Mutating an antibody Fv against ribosomal protein bS20

The surface this antibody covers is the end of one helix, the short loop after it, and part of the C-terminal helix. It belongs to small ribosomal subunit protein bS20 from a Nitrospirota bacterium. Every structure and binding outcome here is computed, and none is measured in a lab.

Target sequence: MAQKKLKRSISGLKRIRQSKKHNLVNTAVKSEIKTLVKKLNSAITTGVKEDIHSSLLKATRALSKASSSGVLHKNTSSRKISRISKSAHKVLSS

Starting Fv: VH: EVQLVESGGGLVQPGGSLRLSCAASGFTSNLYVMHWVRQAPGKGLEWVASINMLVESAYYADSVKGRFTISADTSKNTAYLQMNSLRAEDTAVYYCARSDIGRGYGGANGFDYWGQGTLVTVSS VL: DIQMTQSPSSLSASVGDRVTITCRASQDIGDNLAWYQQKPGKAPKLLIYSASTLQSGVPSRFSGSRSGTDFTLTISSLQPEDFATYYCQQLDTDDVLWTFGQGTKVEIK

Predicted starting complex, target first:
């Protein structure tokens, strides 16, 4: 009982530390994506097509990486990529 | 062709609020940004706020952040400027203007269409 | 923040004169600059965008040029309708902060 209770306590502390580390990584990835999408929207707002191209590529790559690493669900990443690509290409193809 | 018509200007006391509207007509798409630019009596032009009609992202000058809110009804091609906590230094003619984001490469596009302006007077 | 220093603040000229107005950016903005004309009681009118591209409907006597962070608006032969105030505007893409110069009033001599 004492050994089993101590093992659960140590296991519980390990899970708390791993969960906190995992949340920090996910928050950093999601923050980077928000920054890249904001930069894309800024490029779309100025209408400079070279900047739109570059910003779209960076945001798309970050979203794809977040999906493959499990930070974002595949469907969430696909929807976001589709949305930003549609907006950007309306300007690029005009 | 594109036309911009402002409305909503008037006399208001300090600390008061006004809502400006800019109605656009003659557009073929939402590939543009709507801007508010103000000009105090006898002074130069000052950019105030912008909203991208395609992605609805909003941008503000530091002098108005937290007090002014730009918004859009894209189905009506109309932008709004909600001005709160008005101060005497906000007294100006407020122009709406537009920039086209569907043009080609090079540098950024300028503000190619402007409204007539609406006067906002903030006075005790 | 990017500051635009426009000079001169005013000038007097005669019809037919070559007029030059300059605008200096506090940092590199590429070609992201526009020029506007404003007459009393009227909204500004776009003359030039992308530093040197003439807006549709603007007379060819207007031209724009860039050397580094220095931008120039030139009126090759001033006409009576060109007496107005002229503004430059930076349109930098990084922060979407669109600063105007203080203006140059062109008056009849």
């Amino acid at each position: 009982m004492a050994q089993k209770k101590l093992k659960r306590s140590i296991s519980g502390l390990k899970r708390i530390r791993q969960s906190k580390k995992h949340n920090l990584v996910n928050t950093a990835v999601k923050s980077e994506i928000k920054t890249l999408v904001k930069k894309l929207n800024s490029a779309i707002t100025t209408g400079v097509k070279e900047d739109i191209h570059s910003s779209l590529l960076k945001a798309t790559r970050a979203l794809s990486k977040a999906s493959s690493s499990g930070v974002l669900h595949k469907n969430t990443s696909s929807r976001k990529i589709s949305r930003i690509s549609k907006s950007a290409h309306k300007v690029l193809s005009s | 062709e594109v036309q911009l018509v402002e409305s909503g200007g008037g006399l208001v006391q300090p600390g008061g609020s006004l809502r400006l509207s800019c109605a656009a007509s003659g557009f073929t798409s939402n590939l543009y940004v709507m801007h508010w630019v103000r000009q105090a009596p006898g002074k130069g032009l000052e950019w105030v706020a912008s909203i991208n009609m395609l992605v609805e992202s909003a941008y503000y000058a530091d002098s108005v952040k937290g007090r002014f809110t730009i918004s859009a009804d894209t189905s009506k091609n109309t932008a709004y400027l909600q001005m709160n906590s008005l101060r005497a230094e906000d007294t100006a003619v407020y122009y709406c203007a537009r920039s086209d984001i569907g043009r080609g490469y090079g540098g950024a596009n300028g503000f190619d269409y402007w409204g007539q302006g609406t006067l906002v007077t903030v006075s005790s | 923040d990017i500051q635009m220093t426009q000079s001169p603040s005013s000038l007097s000229a005669s019809v037919g004169d070559r007029v030059t107005i300059t605008c200096r950016a506090s940092q590199d903005i590429g070609d992201n600059l526009a020029w506007y004309q404003q007459k009393p009681g009227k909204a500004p009118k776009l003359l030039i965008y992308s530093a040197s591209t003439l807006q549709s409907g603007v007379p060819s006597r207007f031209s724009g040029s860039r050397s580094g962070t220095d931008f120039t608006l030139t009126i090759s032969s001033l006409q009576p309708e060109d007496f107005a105030t002229y503004y430059c505007q930076q349109l930098d893409t990084d922060d979407v902060l669109w600063t105007f110069g203080q203006g140059t009033k062109v008056e009849i001599k």

Numbering runs sequentially along each chain, with no antibody scheme applied. Binder residues are marked heavy or light, and all others belong to the target.

In the starting model, heavy N52 and heavy Y59 hydrogen-bond to target T45, while heavy V33, heavy I101 and light W98 rest against it. Heavy V55 meets N41 and I44, and heavy L54 and heavy L31 reach S87 and K90 on the C-terminal helix. Light T93 lies against T46 and V48 and hydrogen-bonds to D51. Each step mutates the incumbent, meaning the best design so far, and is compared with it.

Step 1. The mutations are heavy R to G at position 103 and heavy N to G at position 109. The predicted hold on the target is much looser. In the incumbent, heavy R103 only grazes G47 and K49, and heavy N109 grazes T46. The variant has no dependable pose, so its contacts are unknown. Extra glycines may make an already glycine-rich CDR-H3 too flexible, but neither mutation is tested alone.

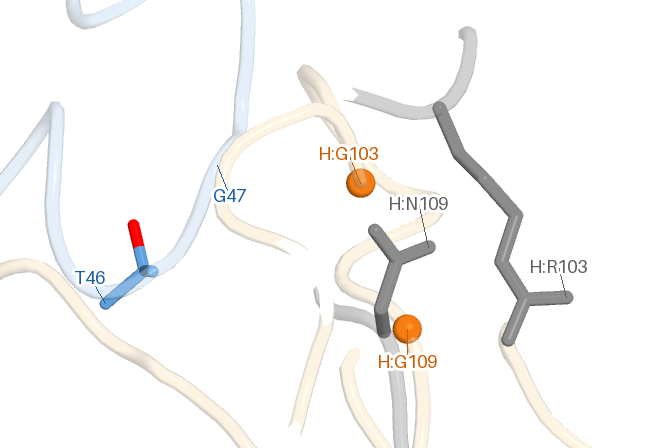
Heavy R to G at position 103 and N to G at position 109 near target T46 and G47, overlaid on the earlier pose, with old side chains gray, new ones orange and target residues blue. The close-ups each come from a single predicted structure, whose polar contacts are dashed; the text goes by what most predictions agree on, which may be fewer bonds.

Step 2. With heavy V to R at position 55, the modelled hold loosens. The valine sits against N41 and I44, and with arginine the model cannot settle on a placement. A long, positive side chain is plausibly a poor substitute for a compact hydrophobic one here, especially with target R83 nearby.

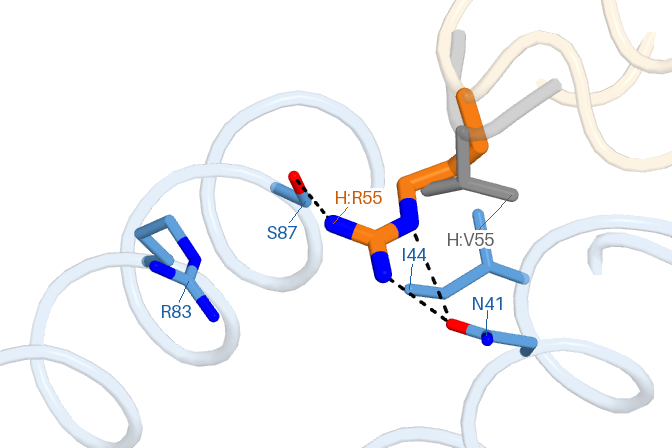
Heavy V to R at position 55, with target N41, I44, R83 and S87.

Step 3. In the presence of heavy S to D at position 29 and heavy A to P at position 58, predicted binding appears enhanced. Neither position holds a steady target contact before or after. Elsewhere, heavy G107 gains a backbone-to-backbone hydrogen bond with T46, and light L91 and light V96 move against T46, while heavy I101 loses T45, G47 and V91. Proline might stiffen CDR-H2 and aspartate might suit this lysine-rich target, but their effects cannot be separated. Both enter the incumbent.

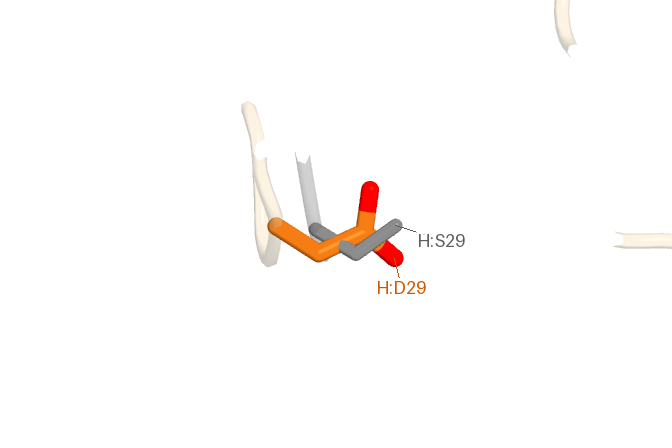
Heavy S to D at position 29, with no target residue close enough to draw.

Step 4. Heavy L to W at position 54, placed in the incumbent, shifts predicted binding unfavorably. Tryptophan keeps the leucine's contacts with S87 and K90 and adds a hydrogen bond to the S87 backbone. Heavy I101 regains V91, but the bond between heavy G107 and T46 disappears. The local contacts do not explain the decline, though the bulky ring may change how the Fv sits.

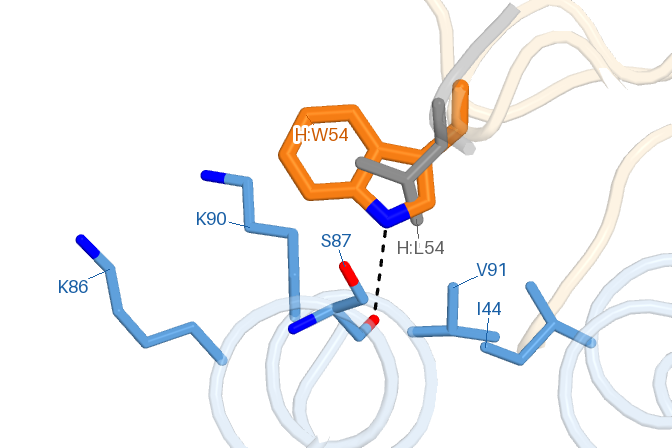
Heavy L to W at position 54, with target I44, K86, S87, K90 and V91.

Step 5. Benchmarked against the incumbent, the variant with heavy G to R at position 110 and light T to P at position 93 ranks higher for predicted binding. Heavy position 110 has no steady target contact either way, and the proline only brushes T46, where the threonine sat firmly. Heavy A108 gains contact with T46, while heavy G107 loses its bond there and heavy N52 loses its close packing with T45. These contacts offer no clear explanation, although both mutations could restrict loop motion. The pair is carried forward.

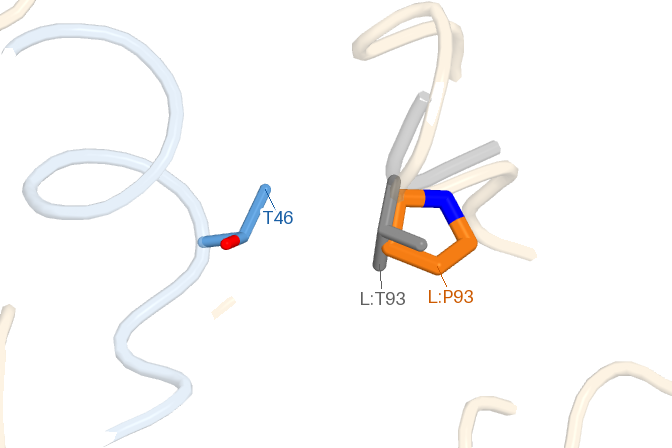
Light T to P at position 93, beside target T46.

Step 6. The mutation is light P to Q at position 93, and the computed hold becomes much looser. Glutamine actually touches more of the target, lying against T46 and V48 where proline just skims T46. Since threonine also made fuller contact, I suspect proline's value lies in shaping CDR-L3. The incumbent keeps it.

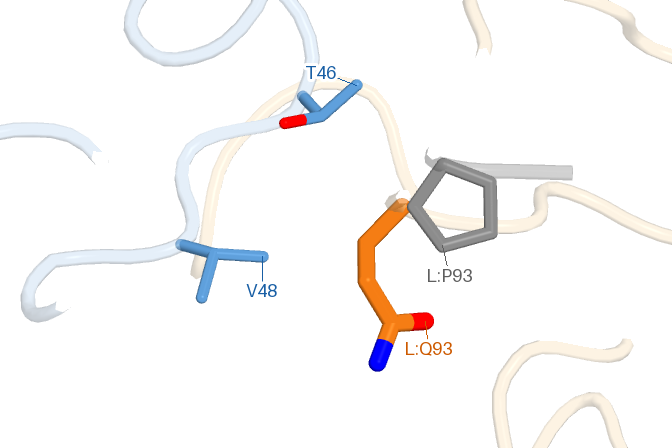
Light P to Q at position 93, with target T46 and V48.

Step 7. With heavy L to I at position 31 and heavy Y to E at position 59, the predicted hold loosens sharply. Heavy L31 is marginal, just reaching K90 and S94. Heavy Y59, however, hydrogen-bonds to the backbone of N41 and S42, and both bonds to and rests on T45. No reliable pose emerges for the variant. Glutamate lacks tyrosine's reach and flat ring, which makes it the likelier cause, though the pairing leaves that unproven.

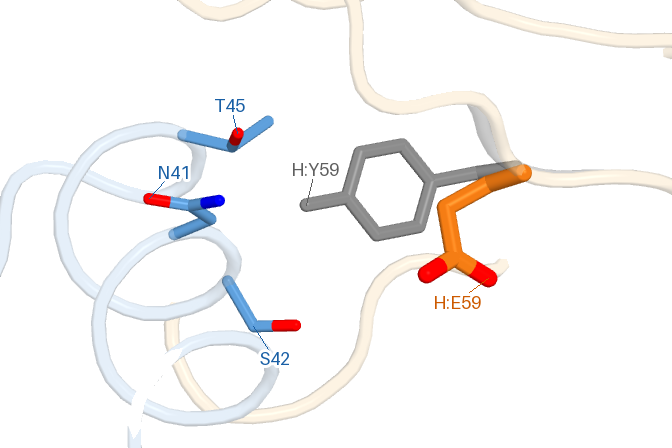
Heavy Y to E at position 59, overlaid on the earlier pose, with target N41, S42 and T45.

Step 8. In the presence of heavy L to E at position 31 and heavy S to H at position 57, modelled binding appears greatly diminished. Both original residues make only glancing contacts, heavy L31 with K90 and S94, and heavy S57 with N41 and T45. The variant's placement is uncertain. Histidine may crowd the helix end, and any attraction between glutamate and K90 is evidently not enough to rescue the pair.

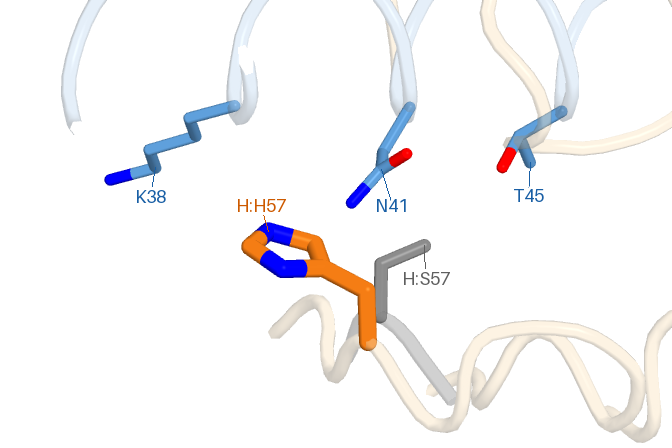
Heavy S to H at position 57, overlaid on the earlier pose, with target K38, N41 and T45.

Step 9. Heavy L to R at position 54 and heavy V to L at position 55 together shift predicted binding very unfavorably. The original pair spans the two helices, with heavy L54 on S87 and heavy V55 on N41 and I44. The model finds no convincing arrangement for the variant. Arginine would bring positive charge near K90, and leucine needs more room than valine, so either could be responsible.

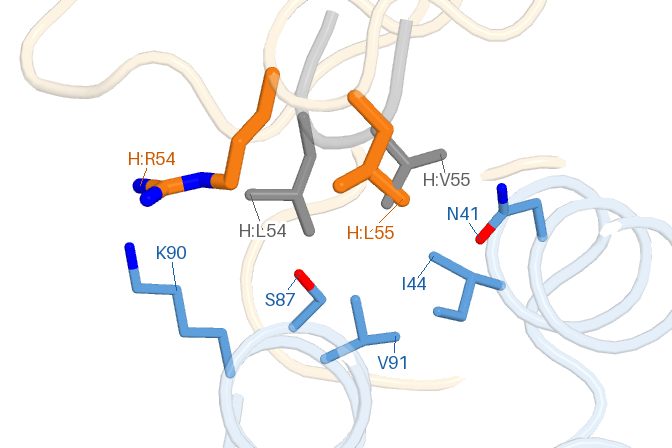
Heavy L to R at position 54 and V to L at position 55, overlaid on the earlier pose, with target N41, I44, S87, K90 and V91.

Step 10. Against the incumbent, the variant with heavy D to A at position 100 and heavy Y to E at position 105 ranks far lower for predicted binding. Heavy position 100 has no steady target contact in either design, and glutamate gives up the tyrosine's faint touch on G47. Heavy S57 gains N41, but light L91 and light V96 both lose T46. Losses that far from the mutations suggest a reshaped CDR-H3 that disturbs the light chain's grip.

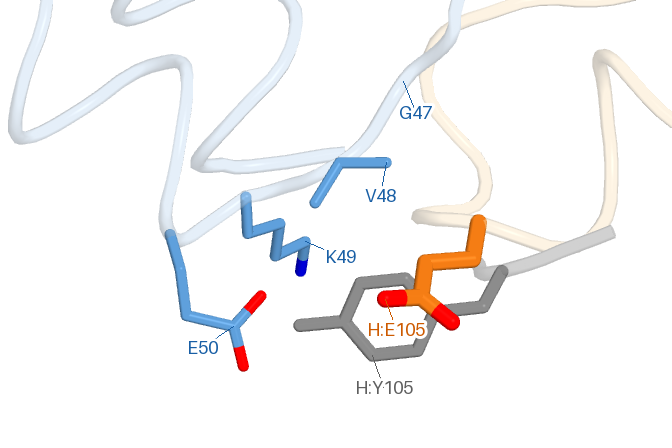
Heavy Y to E at position 105, with target G47, V48, K49 and E50.

Step 11. The mutations are heavy N to D at position 52 and heavy L to F at position 54. The expected hold is far looser. Heavy N52 hydrogen-bonds to T45 and heavy L54 leans on S87, whereas the variant cannot be placed with confidence. Aspartate has no side-chain hydrogen-bond donor and may bury a charge. Phenylalanine may be too bulky, as tryptophan seems to be, so the cause stays open.

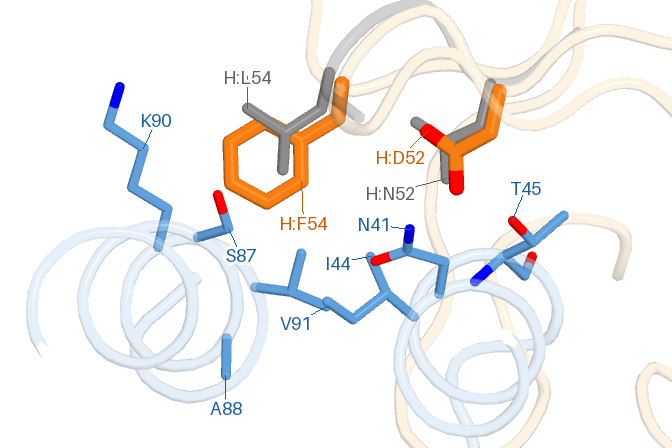
Heavy N to D at position 52 and L to F at position 54, overlaid on the earlier pose, with target N41, I44, T45, S87, K90 and V91.

Step 12. With heavy L to S at position 54, the computed hold loosens. Serine loses the leucine's contact with S87 and makes no steady replacement. Heavy N52 settles closer to T45 and light P93 to T46, without making up the difference. Taken with the tryptophan result, this suggests that the site prefers a medium-sized aliphatic side chain.

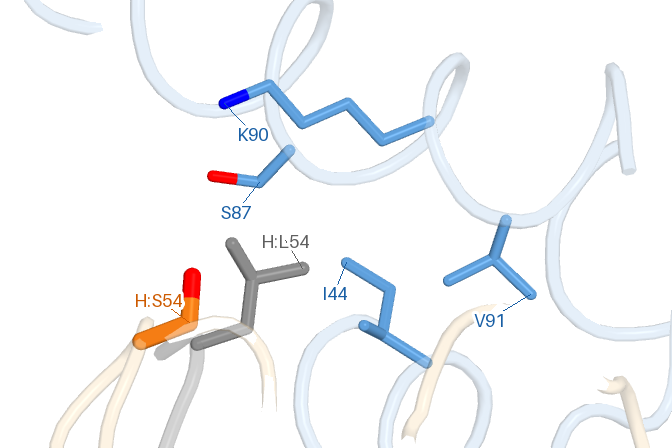
Heavy L to S at position 54, with target I44, S87, K90 and V91.

Step 13. In the presence of heavy G to P at position 102, predicted binding appears severely diminished. The glycine lies just within reach of V91 and S94, and the proline variant yields no trustworthy pose. Proline adds bulk, removes the backbone NH and restricts backbone angles, any of which could upset a loop passing so near the target.

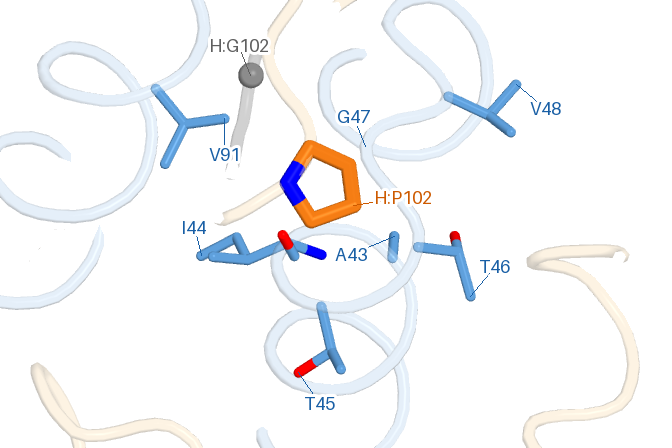
Heavy G to P at position 102, overlaid on the earlier pose, with target A43 through V48 and V91.

Step 14. Light L to H at position 91 shifts modelled binding strongly for the worse. Histidine still lies against T46, as leucine does. Light V96 loses T46, while light P93 gains it, heavy N52 closes on T45, and heavy S57 hydrogen-bonds to N41. Those exchanges hardly account for so large a drop. A rigid, polar ring may fit beside the T46 methyl group less well than leucine.

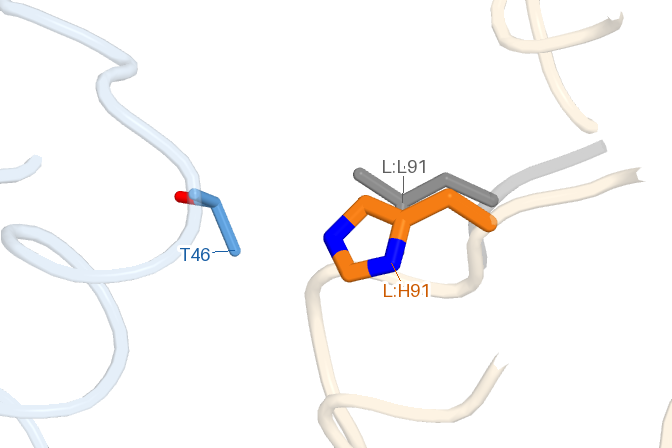
Light L to H at position 91, beside target T46.

Step 15. Benchmarked against the incumbent, heavy I to L at position 101 ranks higher for predicted binding. Isoleucine at this stage contacts V91, while leucine reaches both V91 and T45. Heavy Y105 also gains a backbone-to-backbone hydrogen bond with G47, and light P93 firms up against T46. The two side chains are equally large, so moving the branch farther from the backbone probably helps bridge the two helices. The leucine joins the incumbent.

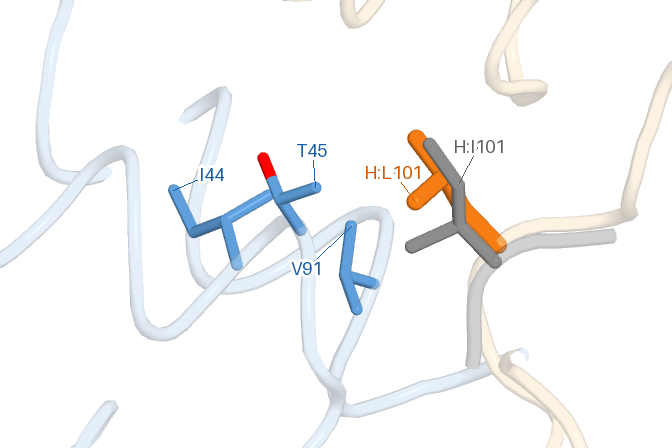
Heavy I to L at position 101, with target I44, T45 and V91.

Step 16. The mutations are heavy N to Q at position 52 and heavy Y to E at position 59. The predicted hold is much looser. Both original residues hydrogen-bond to T45, and the tyrosine also bonds to the N41 and S42 backbone and covers S42 and T45. The variant has no well-defined pose. Glutamine may overshoot asparagine's bond, but glutamate at heavy position 59 is shared with the similar result in step 7, which strengthens the suspicion against it.

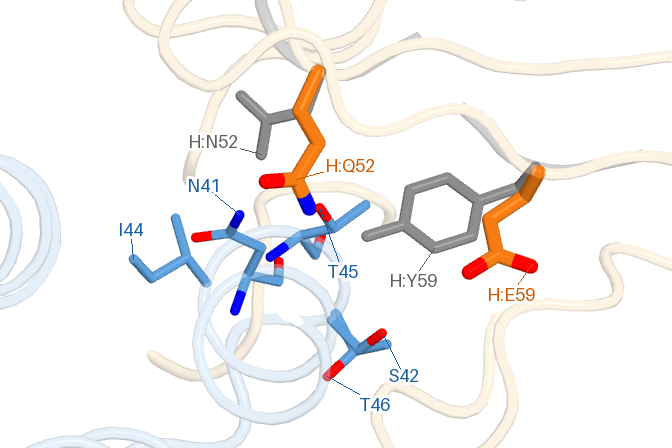
Heavy N to Q at position 52 and Y to E at position 59, overlaid on the earlier pose, with target N41, S42, I44, T45 and T46.

Step 17. With heavy Y to W at position 59 and heavy A to E at position 108, the modelled hold loosens greatly. In the incumbent, heavy Y59 engages N41, S42 and T45, and heavy A108 sits against T46. The model again cannot place the variant reliably. Tryptophan is aromatic but lacks the hydroxyl, and glutamate puts bulk and charge where a methyl group fits. Either could explain the result.

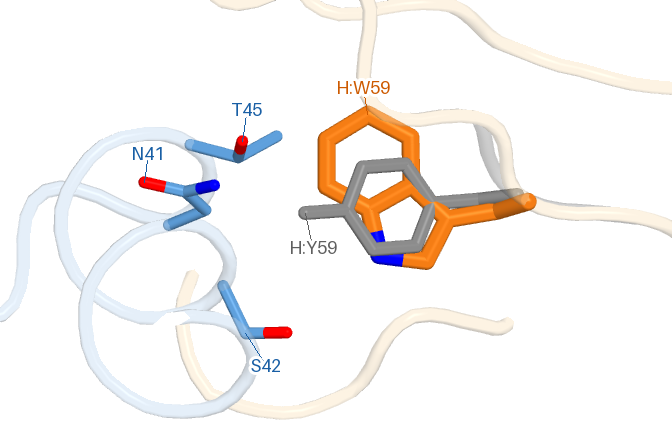
Heavy Y to W at position 59, overlaid on the earlier pose, with target N41, S42 and T45.

The best design overall is the one from step 15. It carries heavy S to D at position 29, A to P at position 58, I to L at position 101 and G to R at position 110, plus light T to P at position 93. Its predicted binding is far better than that of the starting Fv, and its interface is modelled with confidence.

Final Fv: VH: EVQLVESGGGLVQPGGSLRLSCAASGFTDNLYVMHWVRQAPGKGLEWVASINMLVESPYYADSVKGRFTISADTSKNTAYLQMNSLRAEDTAVYYCARSDLGRGYGGANRFDYWGQGTLVTVSS VL: DIQMTQSPSSLSASVGDRVTITCRASQDIGDNLAWYQQKPGKAPKLLIYSASTLQSGVPSRFSGSRSGTDFTLTISSLQPEDFATYYCQQLDPDDVLWTFGQGTKVEIK

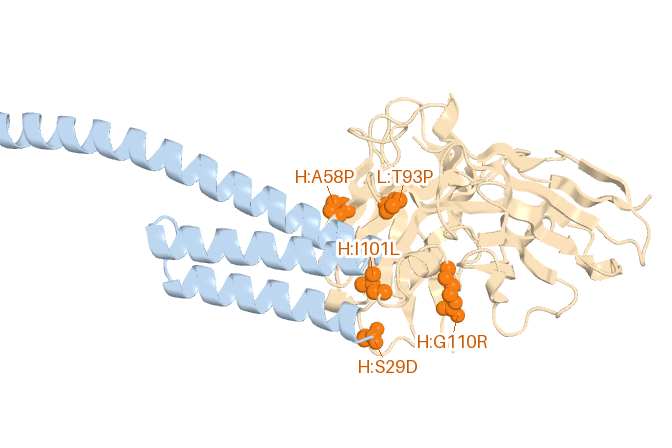
The whole final complex, with the target pale blue, the binder pale orange and the side chains that differ from the start as orange spheres.

So what does this target want? The predictions favor a close, mostly uncharged fit around T45 and T46. On the T45 side, that means a short amide at heavy N52 and a ring with a hydroxyl at heavy Y59, which also bonds to the N41 and S42 backbone. Both are only ever mutated alongside another position, so their importance is inferred. Around T46, the favored design uses nonpolar side chains: heavy A108, light L91, light P93 and light V96.

Across the two helices, the predictions favor modest aliphatic residues, with heavy V55 on N41, heavy L54 on S87 and heavy L101 bridging T45 and V91. At the edges, heavy L31 meets K90, and heavy Y105 bonds through its backbone to G47 and rests on V48.

The single mutations to avoid, by these predictions, are tryptophan or serine at heavy 54, arginine at heavy 55, proline at heavy 102, histidine at light 91 and glutamine at light 93. Every variant that puts a new charge at a contacting position also fares worse, although most carry a second mutation. Added contacts alone are a poor guide here, and the predictions favor side chains that fit the available space and appear to preserve loop shape.